# Side-chain replacements in an antibody against a ribonuclease P protein

The target was the protein component of ribonuclease P from Vagococcus lutrae, part of the enzyme that trims the 5′ ends of precursor tRNAs.

Target sequence: MKKKFRIKQEKEFREIMQLKNSFANRHLIIYIRHHNQYHHPRVGLSVGKKLGNAVKRNQVKRYLRQAMQGVFAELPPDIDIILIARPQAANLSYYEMEKNLHHVLRLADIWKDKQ

The site comprised a helix bearing both charged and hydrophobic side chains, the loop after it, and neighbouring strands and loops. The binder was an antibody Fv.

Starting sequences: VH: EVQLVQSGPELKKPGASVKVSCKASGYDITLYGMNWVRQAPGQGLEWMGWINKDLDFITYADDFKGRFVFSLDTSVSTAYLQISSLKAEDTAVYYCERASNNPNWGQGTLVTVSS VL: DIQVTQSPSSLSASVGDRVTITCITSTDVKNALNWYQQKPGKVPKLLISGSTKLRPGVPSRFSGSGSGTDFTLTISSLQPEDVATYYCLQVGSYVDTFGQGTKVEIK

In silico complex, binder last:
């Protein structure tokens, strides 16, 4: 995932999360901010130490970045997302992670299944 | 059910310290930000700042830098606000609030600072 | 530091009246403004986030509008249970800032 699509600054995480527009399933939490000025989606990730060791956390981050890359073209172009992996996500396969991502995006009404 | 239960009222003299607790149940306190908000008697709300444990972020509003310290003890699922060198103007109700879609406020803790 | 000016500081209106409360920020916060209701003796309640998004369970007579620096909360038909103090909160800067509040009463 290209650097321009990433949210990394503390200030931006706080601004997005303080809008309190959040959605959750068993594995993932997201916060949504509409009307960014970048003309493309942006994503910030959070994977806490309770989820596992550094190797496990980096694997979960890789899965989430790849799954987000797969949905970017169909997301609203002015959206910012903070994506938080809950500890229960530690042992998901990539396919299971992708399904959980699609599900929480549907809860936020920013994703529709093609079927 | 998510609940935030705060410690009871405090009566203190100027120059003392106080530690307000906010015990969380029904969710993982590390996954969400915790706001601290104060309200002096008969006055409006003041945002004091925010702590997010998993992101390792703490922000204090300008008027609350110095004597005010936020912390979390994840082993007992509790957020803390410590106030040192208490002044009469610190007399207020202090609220904790989870930064999420649901309204999750503690019940408030009255701290009275009087000679 | 960001200033948030809320007006009026208080108002009194009849049941059924349209009520408008404004917030003006000293800098552009885009859509990053939340509205809270605090009834007497109660904890605050989030009504609207991101200037216009009505929160679940909040009556449809409440609406928000504005962007940049000028924001409005509207109650289309004031009800007795709407007696409260209303606060805006800007969340689009390095810190959050509450407006000073608007006390709404029934005459």
């Amino acid at each position: 995932m290209k650097k321009k699509f990433r949210i990394k600054q503390e200030k931006e995480f706080r601004e997005i999360m303080q809008l309190k527009n959040s959605f959750a399933n068993r594995h993932l939490i997201i916060y949504i901010r509409h009307h960014n000025q970048y003309h493309h989606p942006r994503v910030g990730l959070s994977v806490g130490k309770k989820l596992g060791n550094a190797v496990k956390r980096n694997q979960v981050k890789r899965y989430l970045r790849q799954a987000m890359q797969g949905v970017f073209a169909e997301l609203p172009p002015d959206i910012d997302i903070i994506l938080i992996a809950r500890p229960q996500a530690a042992n998901l396969s990539y396919y299971e992670m992708e399904k959980n991502l699609h599900h929480v995006l549907r809860l936020a009404d920013i994703w529709k299944d093609k079927q | 059910e998510v609940q935030l239960v705060q410690s009871g009222p405090e009566l203190k003299k100027p120059g003392a310290s106080v530690k307000v607790s906010c015990k969380a149940s029904g969710y993982d306190i590390t996954l969400y930000g915790m706001n601290w908000v104060r309200q002096a008697p008969g006055q409006g709300l003041e945002w004091m700042g925010w702590i997010n444990k998993d992101l390792d972020f703490i922000t204090y509003a300008d008027d609350f830098k110095g004597r005010f310290v936020f912390s979390l003890d994840t082993s007992v699922s509790t957020a803390y606000l410590q106030i040192s060198s208490l002044k009469a103007e610190d007399t207020a109700v202090y609220y904790c609030e989870r930064a999420s879609n649901n309204p999750n406020w503690g019940q408030g803790t009255l701290v009275t600072v009087s000679s | 530091d960001i200033q948030v000016t809320q007006s009026p500081s208080s108002l009194s209106a009849s049941v059924g009246d349209r009520v408008t409360i404004t917030c003006i920020t000293s800098t552009d916060v885009k859509n990053a403004l939340n509205w809270y209701q605090q009834k007497p003796g109660k904890v605050p309640k989030l009504l609207i986030s991101g200037s216009t998004k009505l929160r679940p369970g909040v009556p449809s007579r409440f609406s928000g509008s504005g962007s940049g620096t000028d924001f409005t909360l509207t109650i289309s038909s004031l009800q007795p249970e709407d007696v409260a103090t209303y606060y805006c909160l800007q969340v689009g800067s390095y810190v959050d800032t509450f407006g000073q509040g608007t006390k709404v009463e029934i005459k």

Numbering is sequential along each chain rather than by an antibody scheme. H: and L: mark the heavy and light chains, and residues without a prefix belong to the target. Every structure and every effect on binding was predicted by a model, and none was measured. Each variant was made from the template, the best design so far, and compared with it.

1. L:A32L replaced a CDR-L1 alanine that only grazed L19. The modelled interface improved, and the variant became the template. The leucine lay against E15, L19 and R33, and neighbouring L:N31 gained hydrogen bonds to R33 and the backbone of target H34, although H:T59 lost contact with R14. The larger side chain probably filled space that alanine had left open.

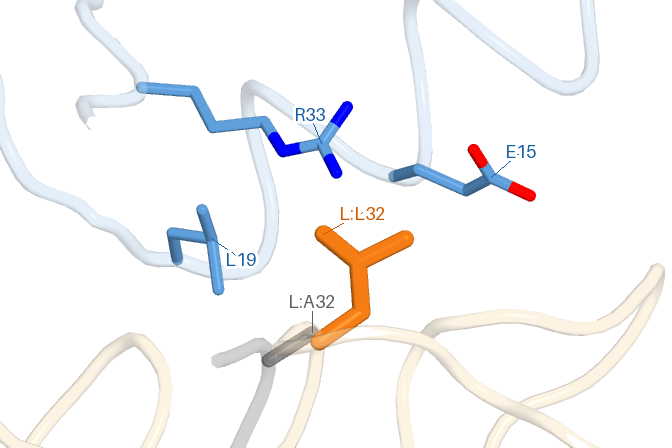
L:A32L beside E15, L19 and R33, with the old side chain in gray, the new one in orange and target residues in blue. The close-ups each come from a single predicted structure, whose polar contacts are dashed; only those that persist from model to model count as bonds in the text.

2. H:D54T + H:F57Y + L:L32H changed an aspartate lying loosely near S46, G48 and I84, a phenylalanine resting on E10 and F13, and the new leucine. The combination was predicted to weaken binding greatly and was discarded. The threonine remained marginal, and the tyrosine kept only E10. The histidine hydrogen-bonded to R33 but left E15, while L:N31 lost its own bond to R33. No single replacement could be blamed.

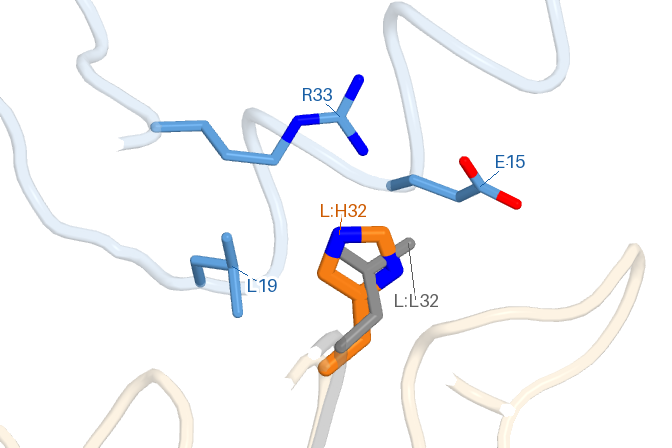
L:L32H with E15, L19 and R33.

3. L:N34H altered a CDR-L1 asparagine that hydrogen-bonded to the backbone of Q18. By the model, this variant was far less likely to bind, so the template stood. No reliable pose emerged, leaving only the conjecture that a rigid ring fitted poorly against the end of the helix.

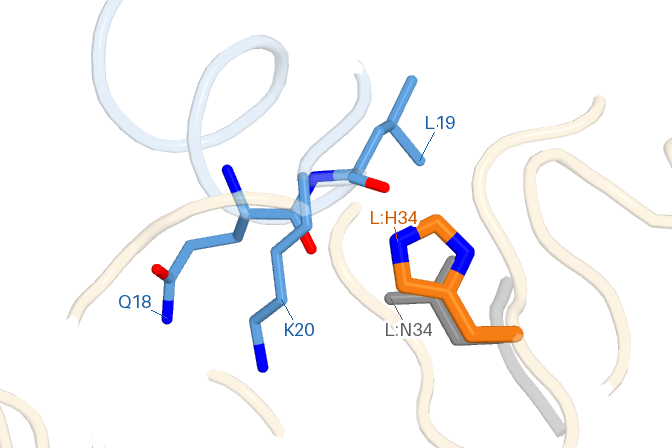
L:N34H, overlaid on the template's pose, with Q18, L19 and K20.

4. H:S100G removed a CDR-H3 side chain that brushed K20, S22 and Y31. The modelled interface deteriorated sharply, and serine was retained. Glycine had the same faint contacts, but H:L31 lost P87, and both L:N31 and L:L32 lost R33. The local contacts did not explain this; a more flexible loop may have unsettled the wider fit.

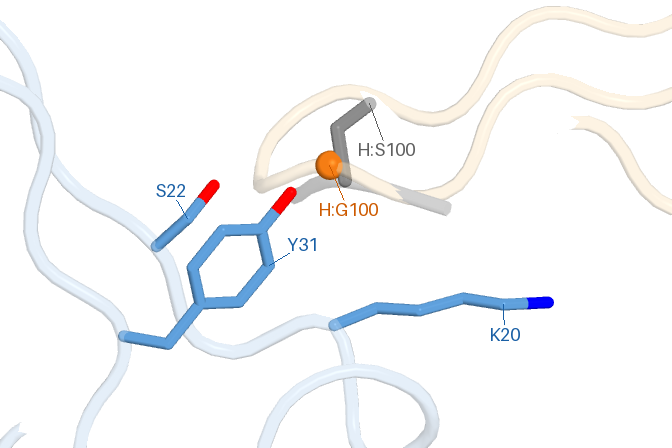
H:S100G with K20, S22 and Y31.

5. H:A99V enlarged a CDR-H3 alanine that touched K20 and bonded through its backbone to Y31. Predicted binding was essentially unchanged, and the template was kept. Valine preserved those interactions and also reached M17 and Q18, but packing was lost between H:Y32 and Y31, H:W50 and Q18, and L:L32 and R33. The gains and losses apparently cancelled.

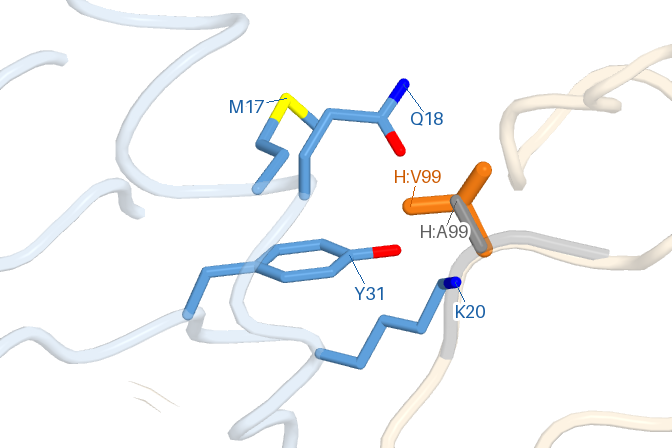
H:A99V among M17, Q18, K20 and Y31.

6. L:D96N neutralized a CDR-L3 aspartate that formed a salt bridge with R14 and a hydrogen bond with Q18. This was predicted to diminish binding severely and was not adopted. Asparagine managed only a hydrogen bond to R14, and L:N31 lost its bonds to R33 and target H34. Since the two side chains are nearly the same shape, the negative charge facing the arginine was probably what mattered.

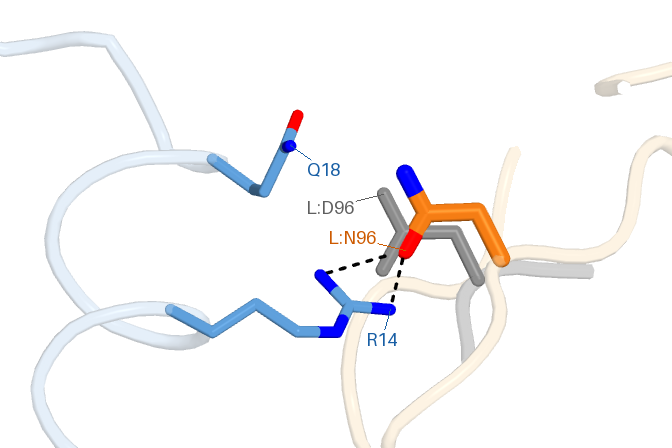
L:D96N with R14 and Q18.

7. H:D54A + H:F57P + L:G92T replaced the aspartate near S46, G48 and I84, the phenylalanine on E10 and F13, and a CDR-L3 glycine whose backbone bonded to K11. The modelled interface was about as good as before, and the template stayed. Neither new heavy-chain residue held a steady contact, while the threonine hydrogen-bonded to E15 and L:S49 met L19. Either the aromatic ring contributed little or the light-chain gains offset its loss.

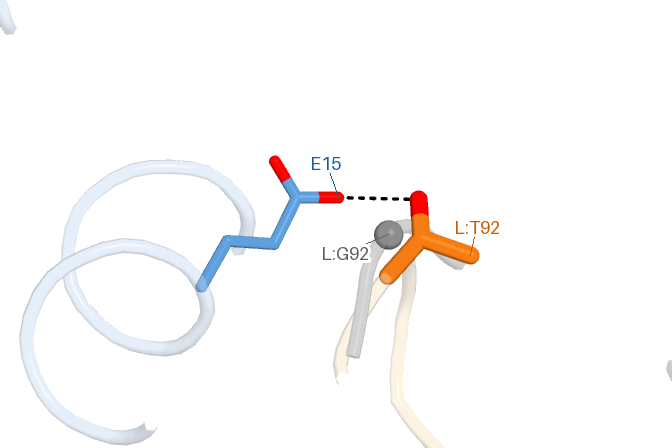
L:G92T beside E15.

8. H:Y32Q exchanged a CDR-H1 tyrosine that lay against the strand residues I29 and Y31. The model made this variant much less likely to bind, and it was dropped. Glutamine touched both residues and added a hydrogen bond to Y31, and H:L31 reached I84. However, H:L55 lost M17, L:K30 lost Q37 and L:N31 lost R33. The broad ring may have braced the interface in a way that a flexible amide could not.

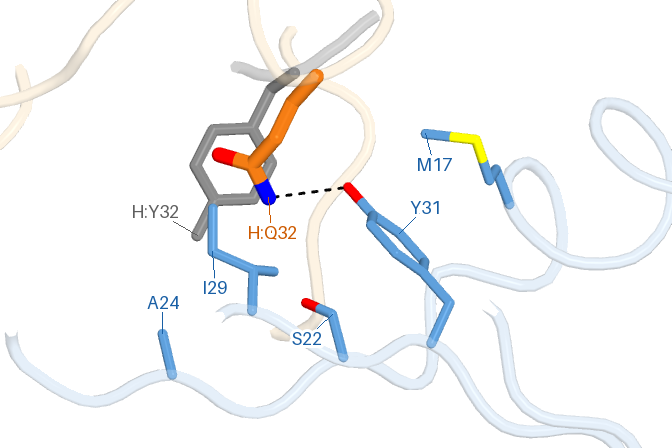
H:Y32Q with M17, S22, A24, I29 and Y31.

9. H:D28S + H:I58R + L:L33R changed an aspartate salt-bridged to K50 and two residues that skimmed E10 and L19, respectively. Predicted binding hardly moved, so none was carried forward. Serine hydrogen-bonded to K50, both arginines stayed peripheral, and H:L55 gained contact with S46. The salt bridge therefore seemed dispensable, at least in this combination.

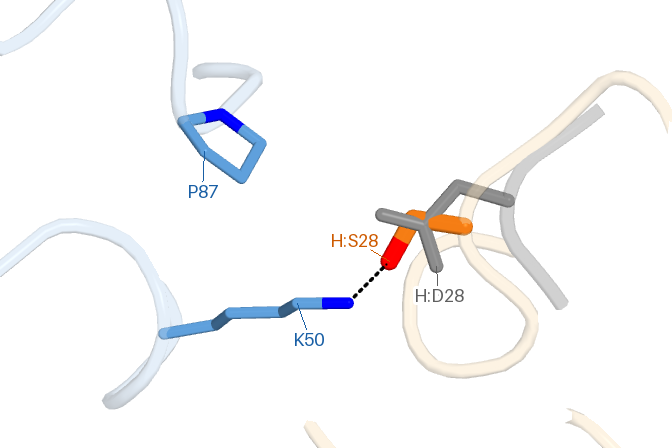
H:D28S with K50 and P87.

10. H:F57Q replaced only the CDR-H2 phenylalanine that rested on E10 and F13. It was predicted to strengthen binding and entered the template. Glutamine settled against R14 instead. A flexible polar side chain plausibly suited this charged stretch of helix, although the contact change alone did not establish why.

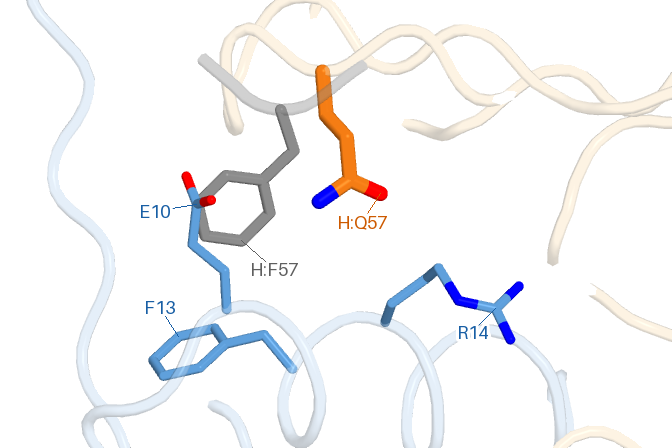
H:F57Q with E10, F13 and R14.

11. H:N101R altered a CDR-H3 asparagine that paired backbone to backbone with K20 and bonded to S22 through both backbone and side chain. The modelled interface deteriorated badly, and the template was unchanged. The antibody shifted, arginine found no stable partner, and the contacts of L:K30 with Q37 and L:R55 with N21 disappeared. A long, positive side chain probably could not fit the close hydrogen-bond network beside K20.

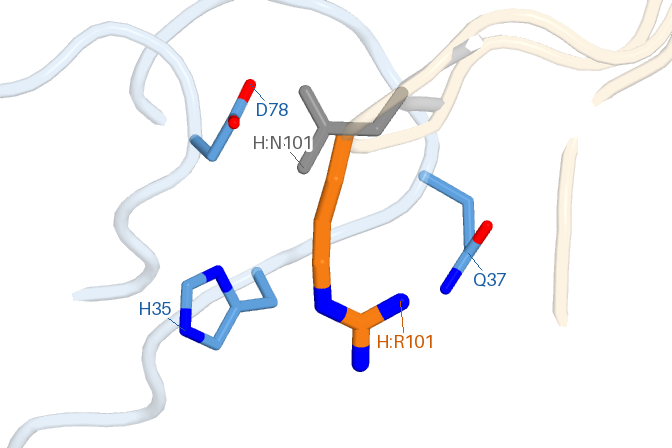
H:N101R, with the template overlaid on the variant's pose, and target residues H35, Q37 and D78.

12. H:Y32W + H:W50F + L:D96N changed the tyrosine on I29 and Y31, a tryptophan spanning R14, M17 and Q18, and the aspartate paired with R14 and Q18. The set was predicted to weaken binding drastically and was rejected. The model could not place the antibody with confidence. L:D96N had been damaging alone and may have sufficed, so the aromatic exchanges could not be judged separately.

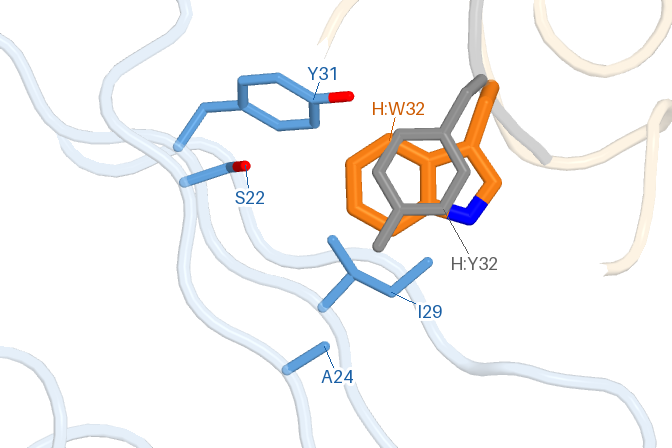
H:Y32W with S22, A24, I29 and Y31.

13. H:S100A took the hydroxyl from the serine that lightly touched K20 and S22. By the model, the variant was far less likely to bind, and it was set aside. The pose moved, alanine made no lasting contact, and L:K30 lost Q37. The serine's slight contacts did not account for so large an effect, which may have arisen through the shape of the loop.

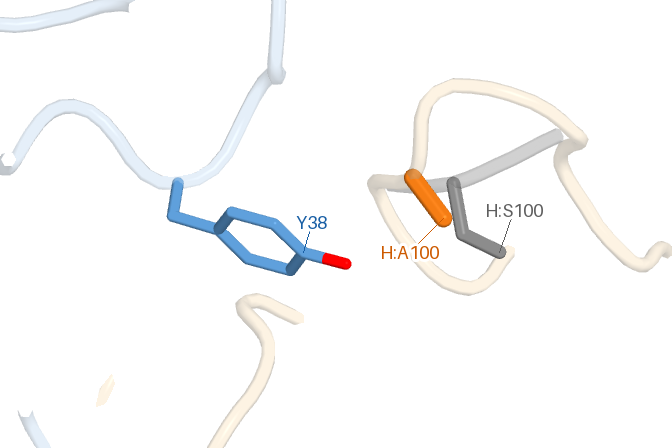
H:S100A, with the template overlaid on the variant's pose, and target residue Y38.

14. H:D28S + H:L31Y + L:D96P replaced the salt-bridge partner of K50, a leucine nestled against I29, R86 and P87, and the aspartate holding R14 and Q18. Together they were predicted to diminish binding greatly, and the template stood. No dependable pose was found. Losing the charge opposite R14 was a likely contributor, though the bulky tyrosine or the constrained proline backbone could also have interfered.

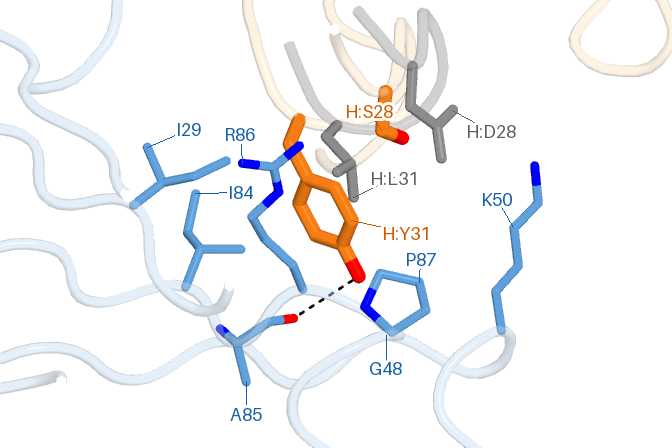
H:L31Y + H:D28S with I29, K50, I84, R86 and P87.

15. L:K30G removed a CDR-L1 lysine side chain that leaned on Q37. The modelled interface deteriorated steeply, so lysine stayed. The variant's placement was too uncertain for contacts to be read. The Q37 contact seemed too modest to explain this, and glycine may instead have loosened the loop carrying L:N31 and L:L32.

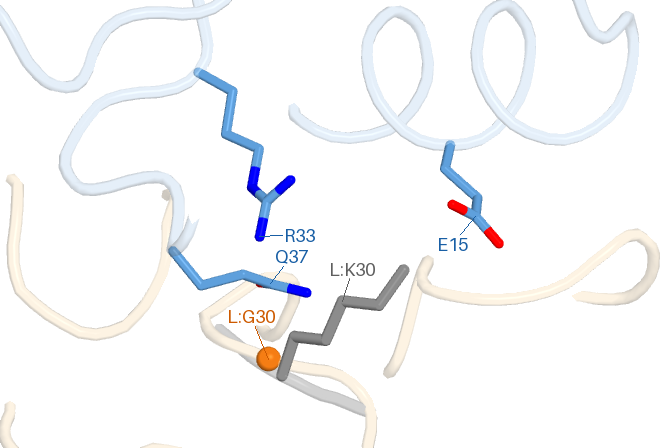
L:K30G, overlaid on the template's pose, with E15, R33 and Q37.

16. H:N52I + H:D54V + H:S100A changed an asparagine that scarcely reached M17, an aspartate then hydrogen-bonded to S46, and the serine near K20 and S22. The combination was predicted to boost binding and became the template. Isoleucine packed against M17, and valine met I84 while bonding to S46 through its backbone. Alanine made only glancing contacts, H:L55 lost M17, and L:R55 lost its bond to N21. Because H:S100A alone had been harmful, the hydrophobic CDR-H2 pair probably supplied the gain, but their shares could not be separated.

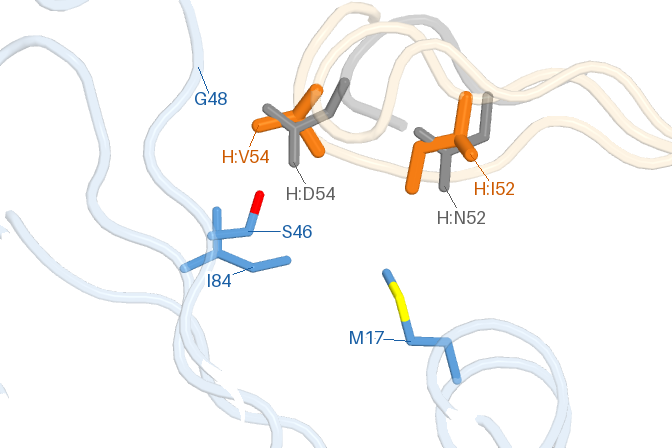
H:D54V + H:N52I with M17, S46, G48 and I84.

17. L:N34L replaced the asparagine bonded to the backbone of Q18. The variant was about equally likely to bind, by the model, and was not adopted. Leucine lay against L19, L:K53 reached target H34, and L:R55 regained N21. In exchange, H:Q57 lost a bond to the E10 backbone, L:L46 lost K20 and L:S49 lost L19. Packing could apparently stand in for the hydrogen bond, suggesting that histidine's earlier problem lay in its ring.

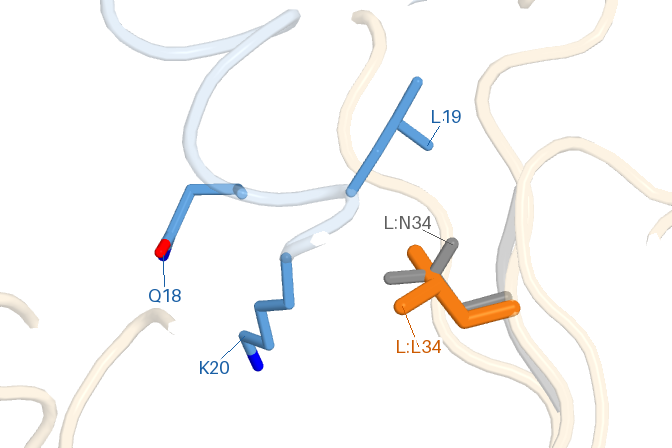
L:N34L with Q18, L19 and K20.

The best design overall was variant 16, carrying H:N52I + H:D54V + H:F57Q + H:S100A + L:A32L. Its modelled interface was confident and greatly improved over the start.

Final sequences: VH: EVQLVQSGPELKKPGASVKVSCKASGYDITLYGMNWVRQAPGQGLEWMGWIIKVLDQITYADDFKGRFVFSLDTSVSTAYLQISSLKAEDTAVYYCERAANNPNWGQGTLVTVSS VL: DIQVTQSPSSLSASVGDRVTITCITSTDVKNLLNWYQQKPGKVPKLLISGSTKLRPGVPSRFSGSGSGTDFTLTISSLQPEDVATYYCLQVGSYVDTFGQGTKVEIK

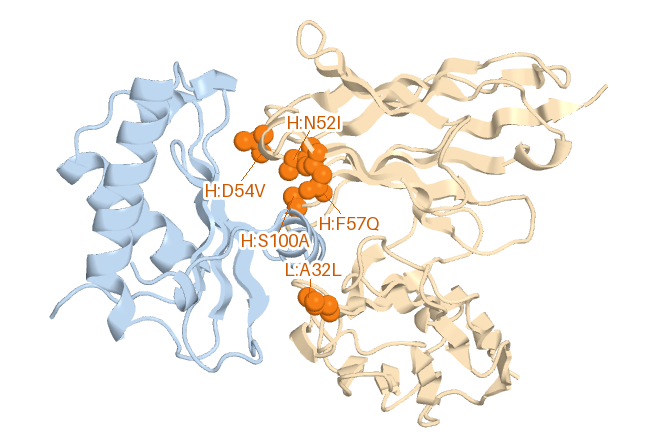
The whole final complex, with the target in pale blue, the binder in pale orange and side chains that differ from the start as orange spheres.

The predictions favored a binder that met the target's helix and following loop with matched polar groups: negative L:D96 opposite R14, H:N35 at Q18, H:E97 and L:Y36 at K20, and compact H:N101 bonding to K20 and S22. Around these they favored nonpolar packing, with aromatic H:Y32 on I29 and Y31, H:W50 along the helix and H:L31 by I29 and P87. Some of these positions were never varied alone, so their importance was inferred from contacts.

The predicted gains lay around that core: leucine at L:32 against E15, L19 and R33, polar glutamine at H:57 beside the charged helix, and branched hydrophobic residues at H:52 and H:54 facing M17 and I84, introduced together with H:S100A. The predictions disfavored neutralizing L:D96, arginine at H:101, glutamine at H:32, histidine at L:34, glycine at L:30, and trimming H:S100 by itself. An added contact was no assurance of a better modelled interface, particularly when others were lost elsewhere.